A binder for this site on the flagellar secretion chaperone FliS, from Gammaproteobacteria, has to satisfy two kinds of chemistry at once. The largely helical surface presents leucine, isoleucine and phenylalanine side chains alongside a polar region, where several acids lie around an arginine. Covering nonpolar groups is generally favorable, whereas covering charges strips them of water, a cost that suitably placed partners must repay.

The target sequence was: MNGLQAYQRVNTQTSITDADPHKLIQLLYNGALERINMAKARMQAKDFEGKGKLISKAIEIISGLRGFLDFEKGGDLAERLESLYDYMERTLFEANAKNDVAKLDEVADLLRPIKDGWDGIREEATSLQQQAV

The starting antibody Fv was: VH: QVQLVQSGAEVKKPGASVKVSCKGSGYTFTKHDIHWVRQAPGQRLEWIGEIYPKFGLAYYNQKFKGRVTLTVDISASTAYMELSSLRSEDTAVYYCARLLFIRPRPSPFDVWGQGTLVTVSS VL: DVVMTQSPLSLPVTPGEPASISCRSSQSDDLLDVLTQLNWYLQKPGQSPQLLIYGVSNRASGVPDRFSGSGSGTDFTLKISRVEAEDVGVYYCMQSRPLLATFGQGTKVEIK

The predicted pose of the binder on its target:
Amino acid sequence: MNGLQAYQRVNTQTSITDADPHKLIQLLYNGALERINMAKARMQAKDFEGKGKLISKAIEIISGLRGFLDFEKGGDLAERLESLYDYMERTLFEANAKNDVAKLDEVADLLRPIKDGWDGIREEATSLQQQAV
Amino acid sequence: QVQLVQSGAEVKKPGASVKVSCKGSGYTFTKHDIHWVRQAPGQRLEWIGEIYPKFGLAYYNQKFKGRVTLTVDISASTAYMELSSLRSEDTAVYYCARLLFIRPRPSPFDVWGQGTLVTVSS
Amino acid sequence: DVVMTQSPLSLPVTPGEPASISCRSSQSDDLLDVLTQLNWYLQKPGQSPQLLIYGVSNRASGVPDRFSGSGSGTDFTLKISRVEAEDVGVYYCMQSRPLLATFGQGTKVEIK
Repeated sequence: MNGLQAYQRVNTQTSITDADPHKLIQLLYNGALERINMAKARMQAKDFEGKGKLISKAIEIISGLRGFLDFEKGGDLAERLESLYDYMERTLFEANAKNDVAKLDEVADLLRPIKDGWDGIREEATSLQQQAV
Repeated sequence: QVQLVQSGAEVKKPGASVKVSCKGSGYTFTKHDIHWVRQAPGQRLEWIGEIYPKFGLAYYNQKFKGRVTLTVDISASTAYMELSSLRSEDTAVYYCARLLFIRPRPSPFDVWGQGTLVTVSS
Repeated sequence: DVVMTQSPLSLPVTPGEPASISCRSSQSDDLLDVLTQLNWYLQKPGQSPQLLIYGVSNRASGVPDRFSGSGSGTDFTLKISRVEAEDVGVYYCMQSRPLLATFGQGTKVEIK
């Protein structure tokens, strides 16, 4: 199953007309993880307003990843990712409501392997382009 | 052929609640988010919230948080918006709307219900 | 919070003449732009809004080619190359993200 097909390749954003579609999804994975990690620090410091803003942004990013899924080309992988992203959104909502650091860690642990797999596809694509001369 | 059909106009007193229905047809109801938007007389369109029918996951504009509840009945292909503690400024036409694409990007609203006038008066 | 600002708010036009409506977003950055879609709607008198343009420049199905959208960053434009009588109504830009949609004030286009 080709992971590149799980997401659309057409740029749909207003300000990023020349952006590589793979790069767009990388930005979302990195953005979500960064905000979850920062929210954990704010929660432990009892900055509940700051943590809430960061968790809300992470939920928005994960909802965006779910919205970019391509069910025709991505097939079963896209369906599995949709369910996983829904679980992450619900878990982050609960983490925010209950100030539950373990739920933040759980979402980060689910997201990190997905991000690492996506990053690996880019490295392969770049290597193949360099060889195609 | 894709349609969203809303319930009829309502007249309510301040402090009451209203529940507007939105029945979808001609498409796979569970695969498209349903959004709710209102328009007070002479005012701009205002986003209320969204619900993803497949999982029942709802999100709300903070302005309405605590007063609005979005639900779905998948078996009836129907979404509901309930607004409580009504005030005179809640007098508006309430629309449901569906996203254009079930994939592969953020999607605009392409199909709108006909609107439901809710009048709040003493 | 995102604020969408349209200009002009009222646009009287003569049939056959071009029209142009601008829309400005209060925010833009790389992450926000990836999550964001800029759309245009027309609300004809007595009707629900209808989609004209999505993703800055894509015409929705059935929309005549006299409508075009352009822009980037925070500044966006809807153009009508030759206004027809059926084009009267209120035009809205809308910026959508996951969990938030924000409409401009609207631009009333009417025949003078």

Residues are numbered sequentially along each chain rather than by an antibody convention. The prefixes H: and L: mark the binder's heavy and light chains, and unprefixed residues belong to FliS. All structures and binding effects were computed, and none was measured.

In the starting model, the light chain covered the nonpolar patch around Leu27, Leu28 and Ile61, while CDR-H2 faced Glu79, Glu82, Asp86 and Glu89. Each variant was compared with the parent sequence, meaning the best design up to that point, and a substitution was carried forward only if it improved the prediction.

The first variant changed H:proline 106 to threonine, and its predicted binding was weaker than that of the parent sequence. This CDR-H3 proline had no persistent contact with FliS, and the variant could not be placed reliably on the target, so the contacts did not explain the loss. Because proline restricts the backbone, it may have helped to shape the loop.

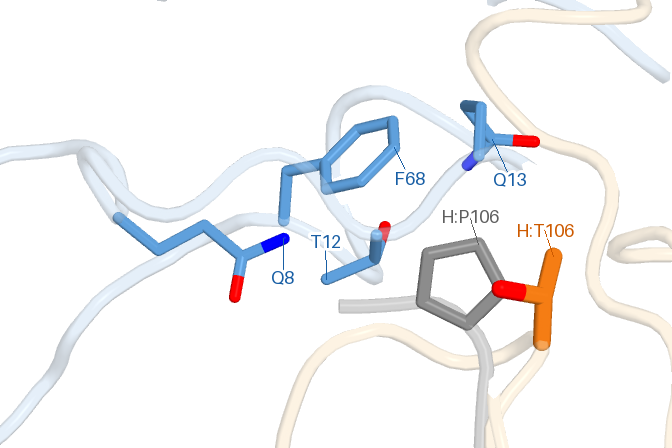
H:proline 106 to threonine is laid onto the earlier design's pose near Gln8, Thr12, Gln13 and Phe68, with the old side chain gray, the new one orange and target residues blue. In every panel, a dashed line is a polar contact in that particular model; the text goes by what most predictions agree on, which may be fewer bonds.

For L:valine 56 to serine, computed affinity stayed about level with the parent sequence. The valine, in CDR-L2, had made no consistent contact, and the small, polar serine only grazed Gln13. Although L:Asp33 also came to rest against Thr14, these peripheral changes appeared to count for little.

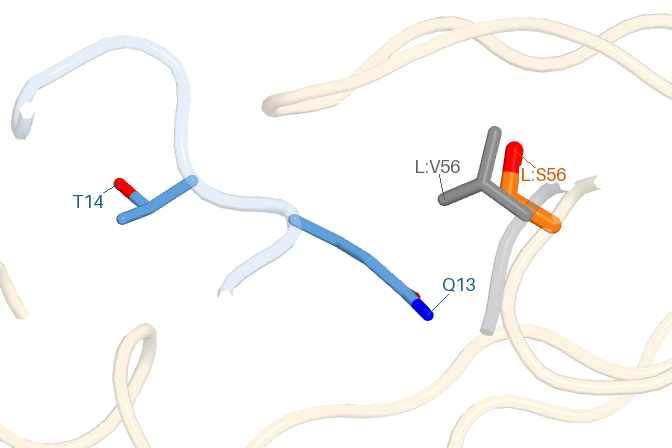
L:valine 56 to serine is shown with Gln13 and Thr14.

Under the substitution of L:leucine 35 to lysine, predicted affinity went down. The leucine, in CDR-L1, had nestled against Leu28, Ile61 and Gly64, whereas the lysine variant gave no dependable binding geometry. A likely reason was that this nonpolar patch offered nothing to compensate a buried positive charge.

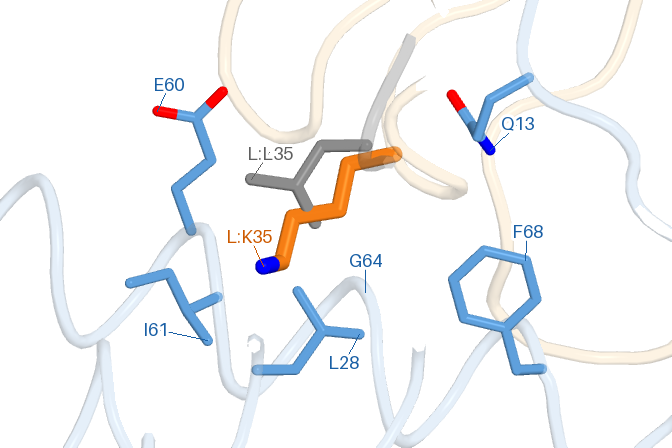
L:leucine 35 to lysine is laid onto the earlier design's pose, with target residues including Leu28, Ile61, Gly64 and Phe68.

With H:tyrosine 59 changed to arginine, modelled binding stayed level. The CDR-H2 tyrosine had lain against Ile59 and hydrogen-bonded to Glu89. Arginine formed a salt bridge with Glu89 and a hydrogen bond to Ser63, but brought its charge close to Arg66. The salt bridge from H:Lys54 to Glu82 was lost, as was the packing of H:Leu57 against Glu89 and L:Arg97 against Glu60, so gains and losses plausibly cancelled.

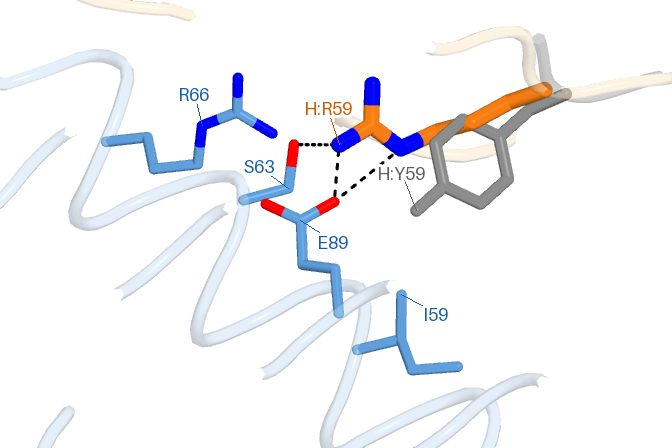
H:tyrosine 59 to arginine is shown with Ile59, Ser63, Arg66 and Glu89.

Changing H:phenylalanine 55 to tyrosine was predicted to make little difference. Either ring at this CDR-H2 position rested against Glu82 and Asp86, and the backbone hydrogen bond to Arg90 persisted. The added hydroxyl found no partner of its own.

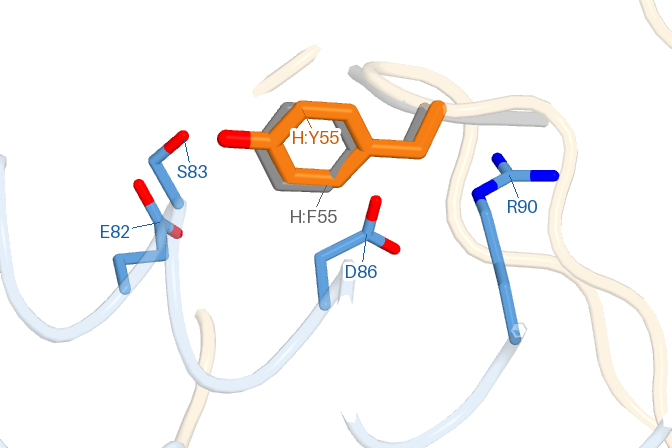
H:phenylalanine 55 to tyrosine is shown with Glu82, Ser83, Asp86 and Arg90.

The next variant changed H:leucine 57 to threonine, and its predicted binding was stronger than that of the parent sequence. Leucine had pressed a nonpolar side chain from CDR-H2 against Glu89, whereas threonine hydrogen-bonded to Asp86. A small hydroxyl-bearing residue probably suited this acidic surface better. Elsewhere, L:Leu32 gained contact with Ile61, and L:Arg97 ceased to pack against Glu60. H:Thr57 was carried forward.

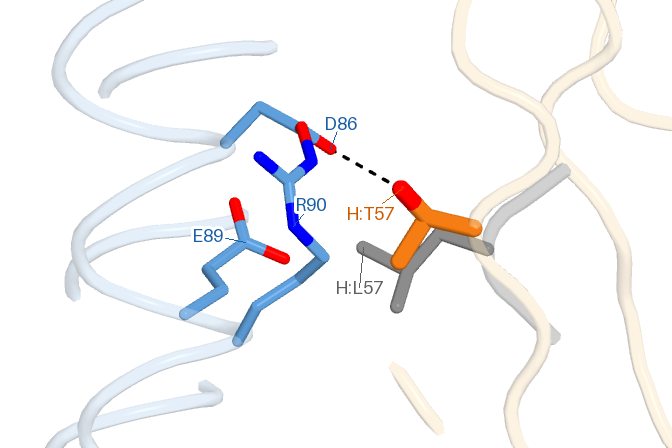
H:leucine 57 to threonine is shown with Asp86, Glu89 and Arg90.

For H:arginine 105 to threonine, computed affinity remained close to that of the new parent sequence. This CDR-H3 arginine had lain against Gly67, sharing a hydrogen bond between backbones, with its charge near Arg66. Threonine still touched Gly67 and hydrogen-bonded to its backbone, while the binder shifted and L:Val34 met Leu24. Removing the like charge thus brought no evident net benefit, and arginine was retained.

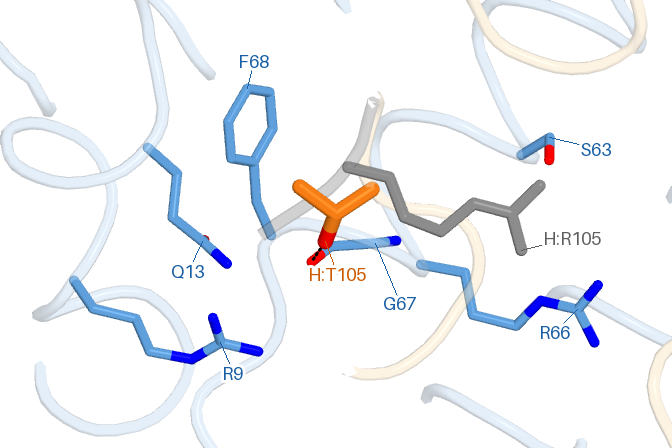
H:arginine 105 to threonine is shown with target residues including Ser63, Arg66, Gly67 and Phe68.

Under the substitution of L:aspartate 30 to glutamate, predicted affinity held steady. The longer CDR-L1 side chain settled against Ile16, which aspartate had only brushed, while L:Pro98 gained contact with Gly64 and L:Leu99 with Ser63. These gains may have been offset as H:Tyr52 lost its hydrogen bond and packing with Glu82 and L:Leu32 left Ile61.

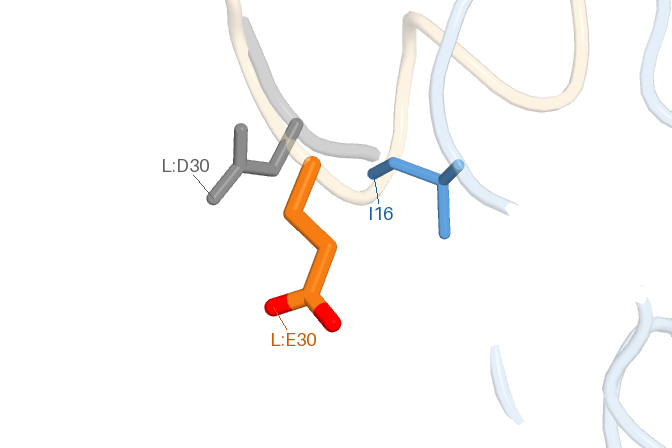
L:aspartate 30 to glutamate is shown with Ile16.

With H:phenylalanine 55 changed to lysine, modelled binding fell. The ring had covered Glu82 and Asp86, but lysine scarcely reached Glu82 and formed no salt bridge. H:Tyr52 also lost its contacts with Arg66 and Glu82. Together with the tolerated tyrosine, this suggested that the position needed a broad aromatic surface more than a complementary charge.

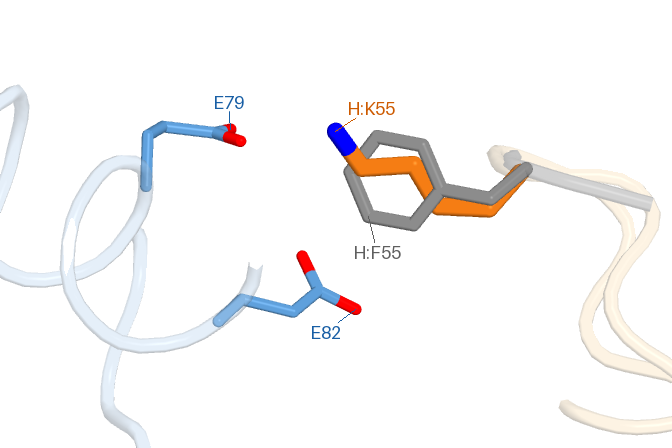
H:phenylalanine 55 to lysine is shown with Glu79 and Glu82, the old binder laid onto the new pose.

Changing H:phenylalanine 101 to arginine was predicted to be an improvement. The CDR-H3 phenylalanine had no lasting contact with FliS, and the arginine lay near Arg66, a pairing of like charges that could not itself explain the gain. However, H:Arg103 acquired a salt bridge with Asp70, so the benefit may have come indirectly, through the arrangement of the loop. H:Arg101 joined H:Thr57 in the parent sequence.

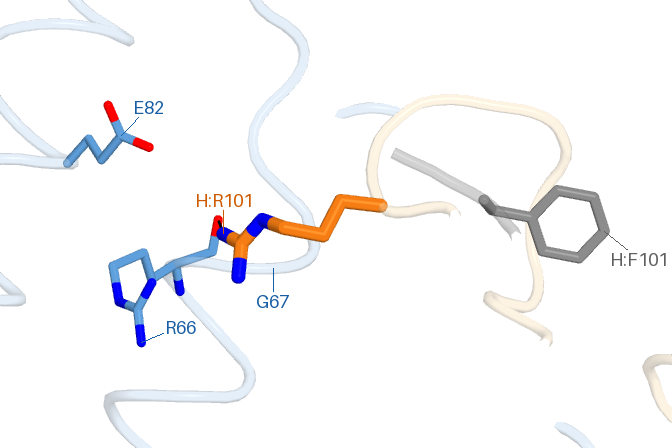
H:phenylalanine 101 to arginine is shown with Arg66, Gly67 and Glu82.

Another variant changed L:leucine 31 to isoleucine, and its predicted binding was on par with that of the parent sequence. Both isomers reached from CDR-L1 to Leu27, Leu28 and Ile61. Isoleucine exchanged a contact with Gly31 for one with Arg35, and the salt bridge from H:Arg103 to Asp70 disappeared. The nonpolar patch seemed to accept either branching pattern, and the result cautioned against giving that salt bridge too much weight.

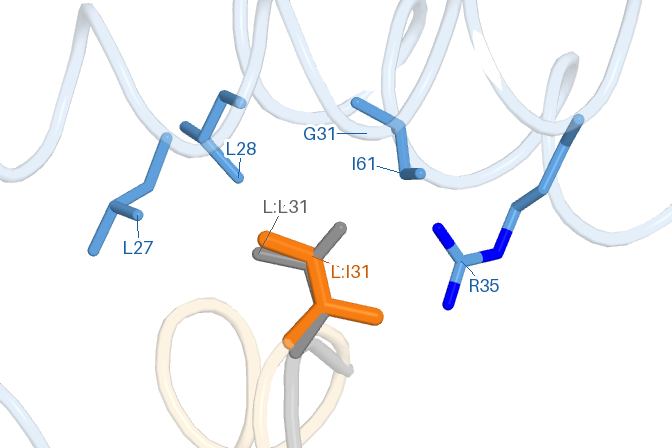
L:leucine 31 to isoleucine is shown with Leu27, Leu28, Gly31, Arg35 and Ile61.

When H:arginine 105 to threonine was tried again, now alongside H:Arg101, computed affinity stayed about level. In this background both side chains leaned on Phe68, and in the variant H:Pro104 did so too. Neither test suggested that position 105 required a long, charged residue.

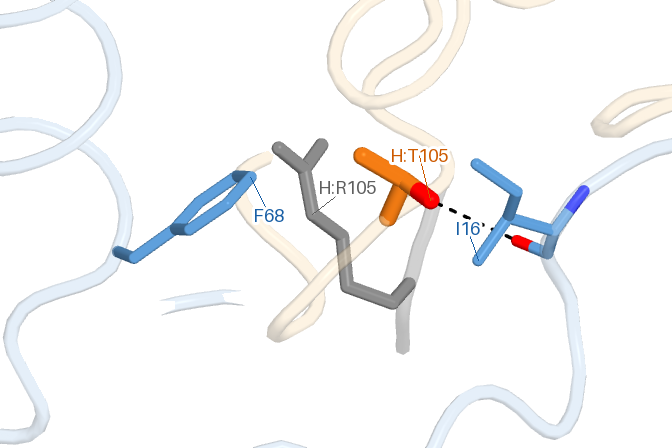
H:arginine 105 to threonine is shown with Ile16 and Phe68, the old binder laid onto the new pose.

Under the substitution of H:tyrosine 52 to arginine, predicted affinity went up sharply. The CDR-H2 tyrosine had rested against Arg66 and Glu82, hydrogen-bonding to the latter. Arginine still lay along Arg66, but formed salt bridges with Asp86 and Glu89 and a hydrogen bond to Ser63. A guanidinium group can donate hydrogen bonds in several directions, and here these interactions probably outweighed repulsion from Arg66. New packing also appeared between H:Arg101 and Arg66, L:Pro98 and Gly64, and L:Leu99 and Ser63, while L:Val56 lost a contact with Gln13. H:Arg52 was carried forward.

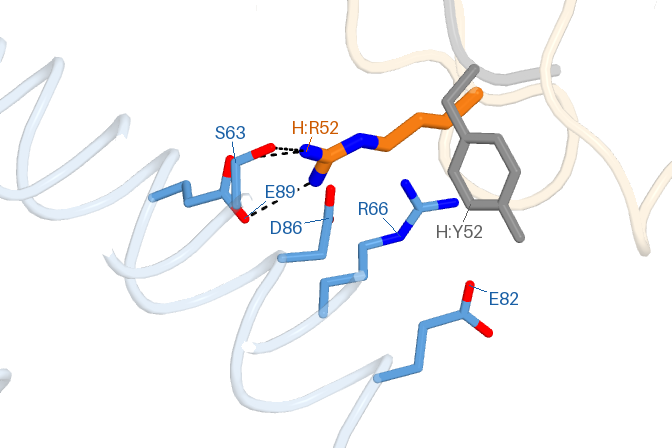
H:tyrosine 52 to arginine is shown with Ser63, Arg66, Glu82, Asp86 and Glu89.

With L:leucine 99 changed to isoleucine, modelled binding stayed level. The CDR-L3 leucine had spanned Ile59, Glu60 and Ser63, of which isoleucine kept only Glu60. New packing of H:Pro104 against Phe68 and L:Arg97 against Glu60 may have made up the difference.

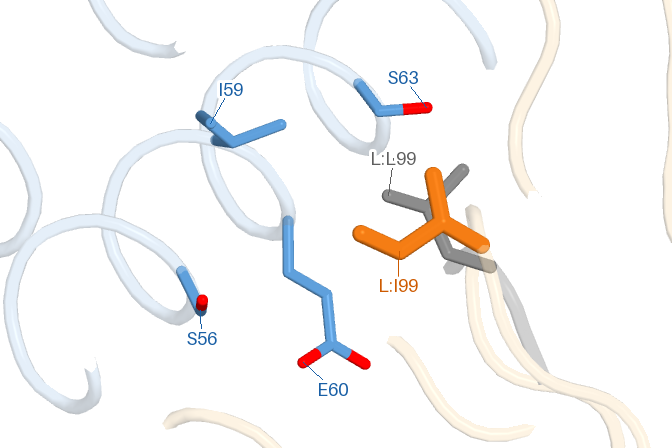
L:leucine 99 to isoleucine is shown with Ser56, Ile59, Glu60 and Ser63.

Changing H:tyrosine 59 to lysine was predicted to be a large setback. Like arginine before it, lysine gave up the tyrosine's contact with Ile59, formed a salt bridge with Glu89, hydrogen-bonded to Ser63 and approached Arg66. This time, however, H:Arg52 already engaged Glu89 and Ser63, and it lost its bond to the serine. The salt bridges from H:Asp33 to Arg66 and H:Lys54 to Glu82 also broke. Crowding of positive charges could explain why lysine was costly where arginine had been tolerated, although side chain and background both differed between the tests.

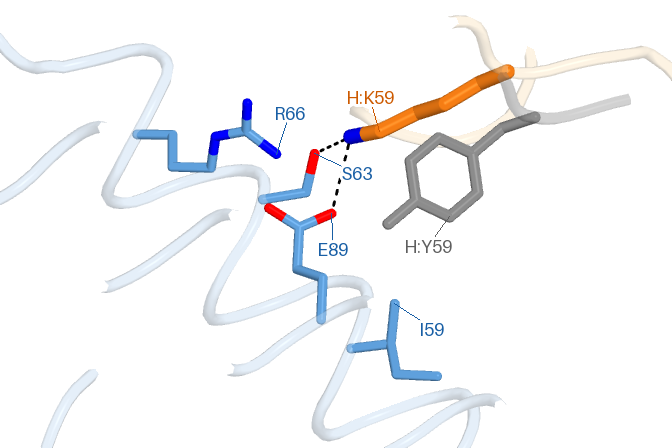
H:tyrosine 59 to lysine is shown with Ile59, Ser63, Arg66 and Glu89.

The best design overall combined H:leucine 57 to threonine, H:phenylalanine 101 to arginine and H:tyrosine 52 to arginine. Its interface was modelled with confidence, and its predicted binding was far stronger than that of the starting Fv.

Its sequence was: VH: QVQLVQSGAEVKKPGASVKVSCKGSGYTFTKHDIHWVRQAPGQRLEWIGEIRPKFGTAYYNQKFKGRVTLTVDISASTAYMELSSLRSEDTAVYYCARLLRIRPRPSPFDVWGQGTLVTVSS VL: DVVMTQSPLSLPVTPGEPASISCRSSQSDDLLDVLTQLNWYLQKPGQSPQLLIYGVSNRASGVPDRFSGSGSGTDFTLKISRVEAEDVGVYYCMQSRPLLATFGQGTKVEIK

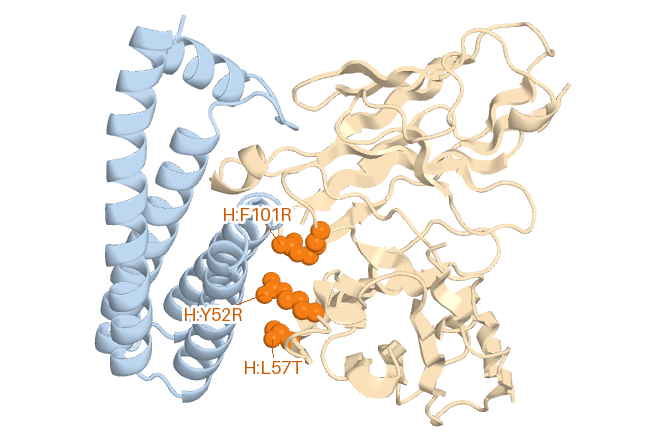
The whole final complex is shown with FliS pale blue, the binder pale orange and the side chains that differ from the start as orange spheres.

Taken together, the predictions favored a binder that met each part of the site with its own chemistry. Over the nonpolar patch they favored aliphatic side chains: leucine or isoleucine at L:31 against Leu27 and Ile61, and leucine at L:35 against Leu28, Gly64 and Phe68. Beside these, L:Pro98 and either leucine or isoleucine at L:99 covered the helix around Glu60.

On the acidic face, they favored above all an arginine at H:52 reaching Asp86, Glu89 and Ser63, supported by a small hydrogen-bond donor at H:57, an aromatic ring at H:55 and tyrosine at H:59. Salt bridges from H:Asp33 to Arg66, H:Lys54 to Glu82 and H:Arg103 to Asp70 completed the polar network. In CDR-H3, arginine was preferred at H:101 and proline at H:106, whereas H:105 accepted arginine or threonine.

The predictions argued against placing charge in the nonpolar patch, replacing the H:55 ring with lysine merely because acids lay nearby, or crowding H:Arg52 with a lysine at H:59. Positive charge was favored only at particular positions, even on the acidic side of this target.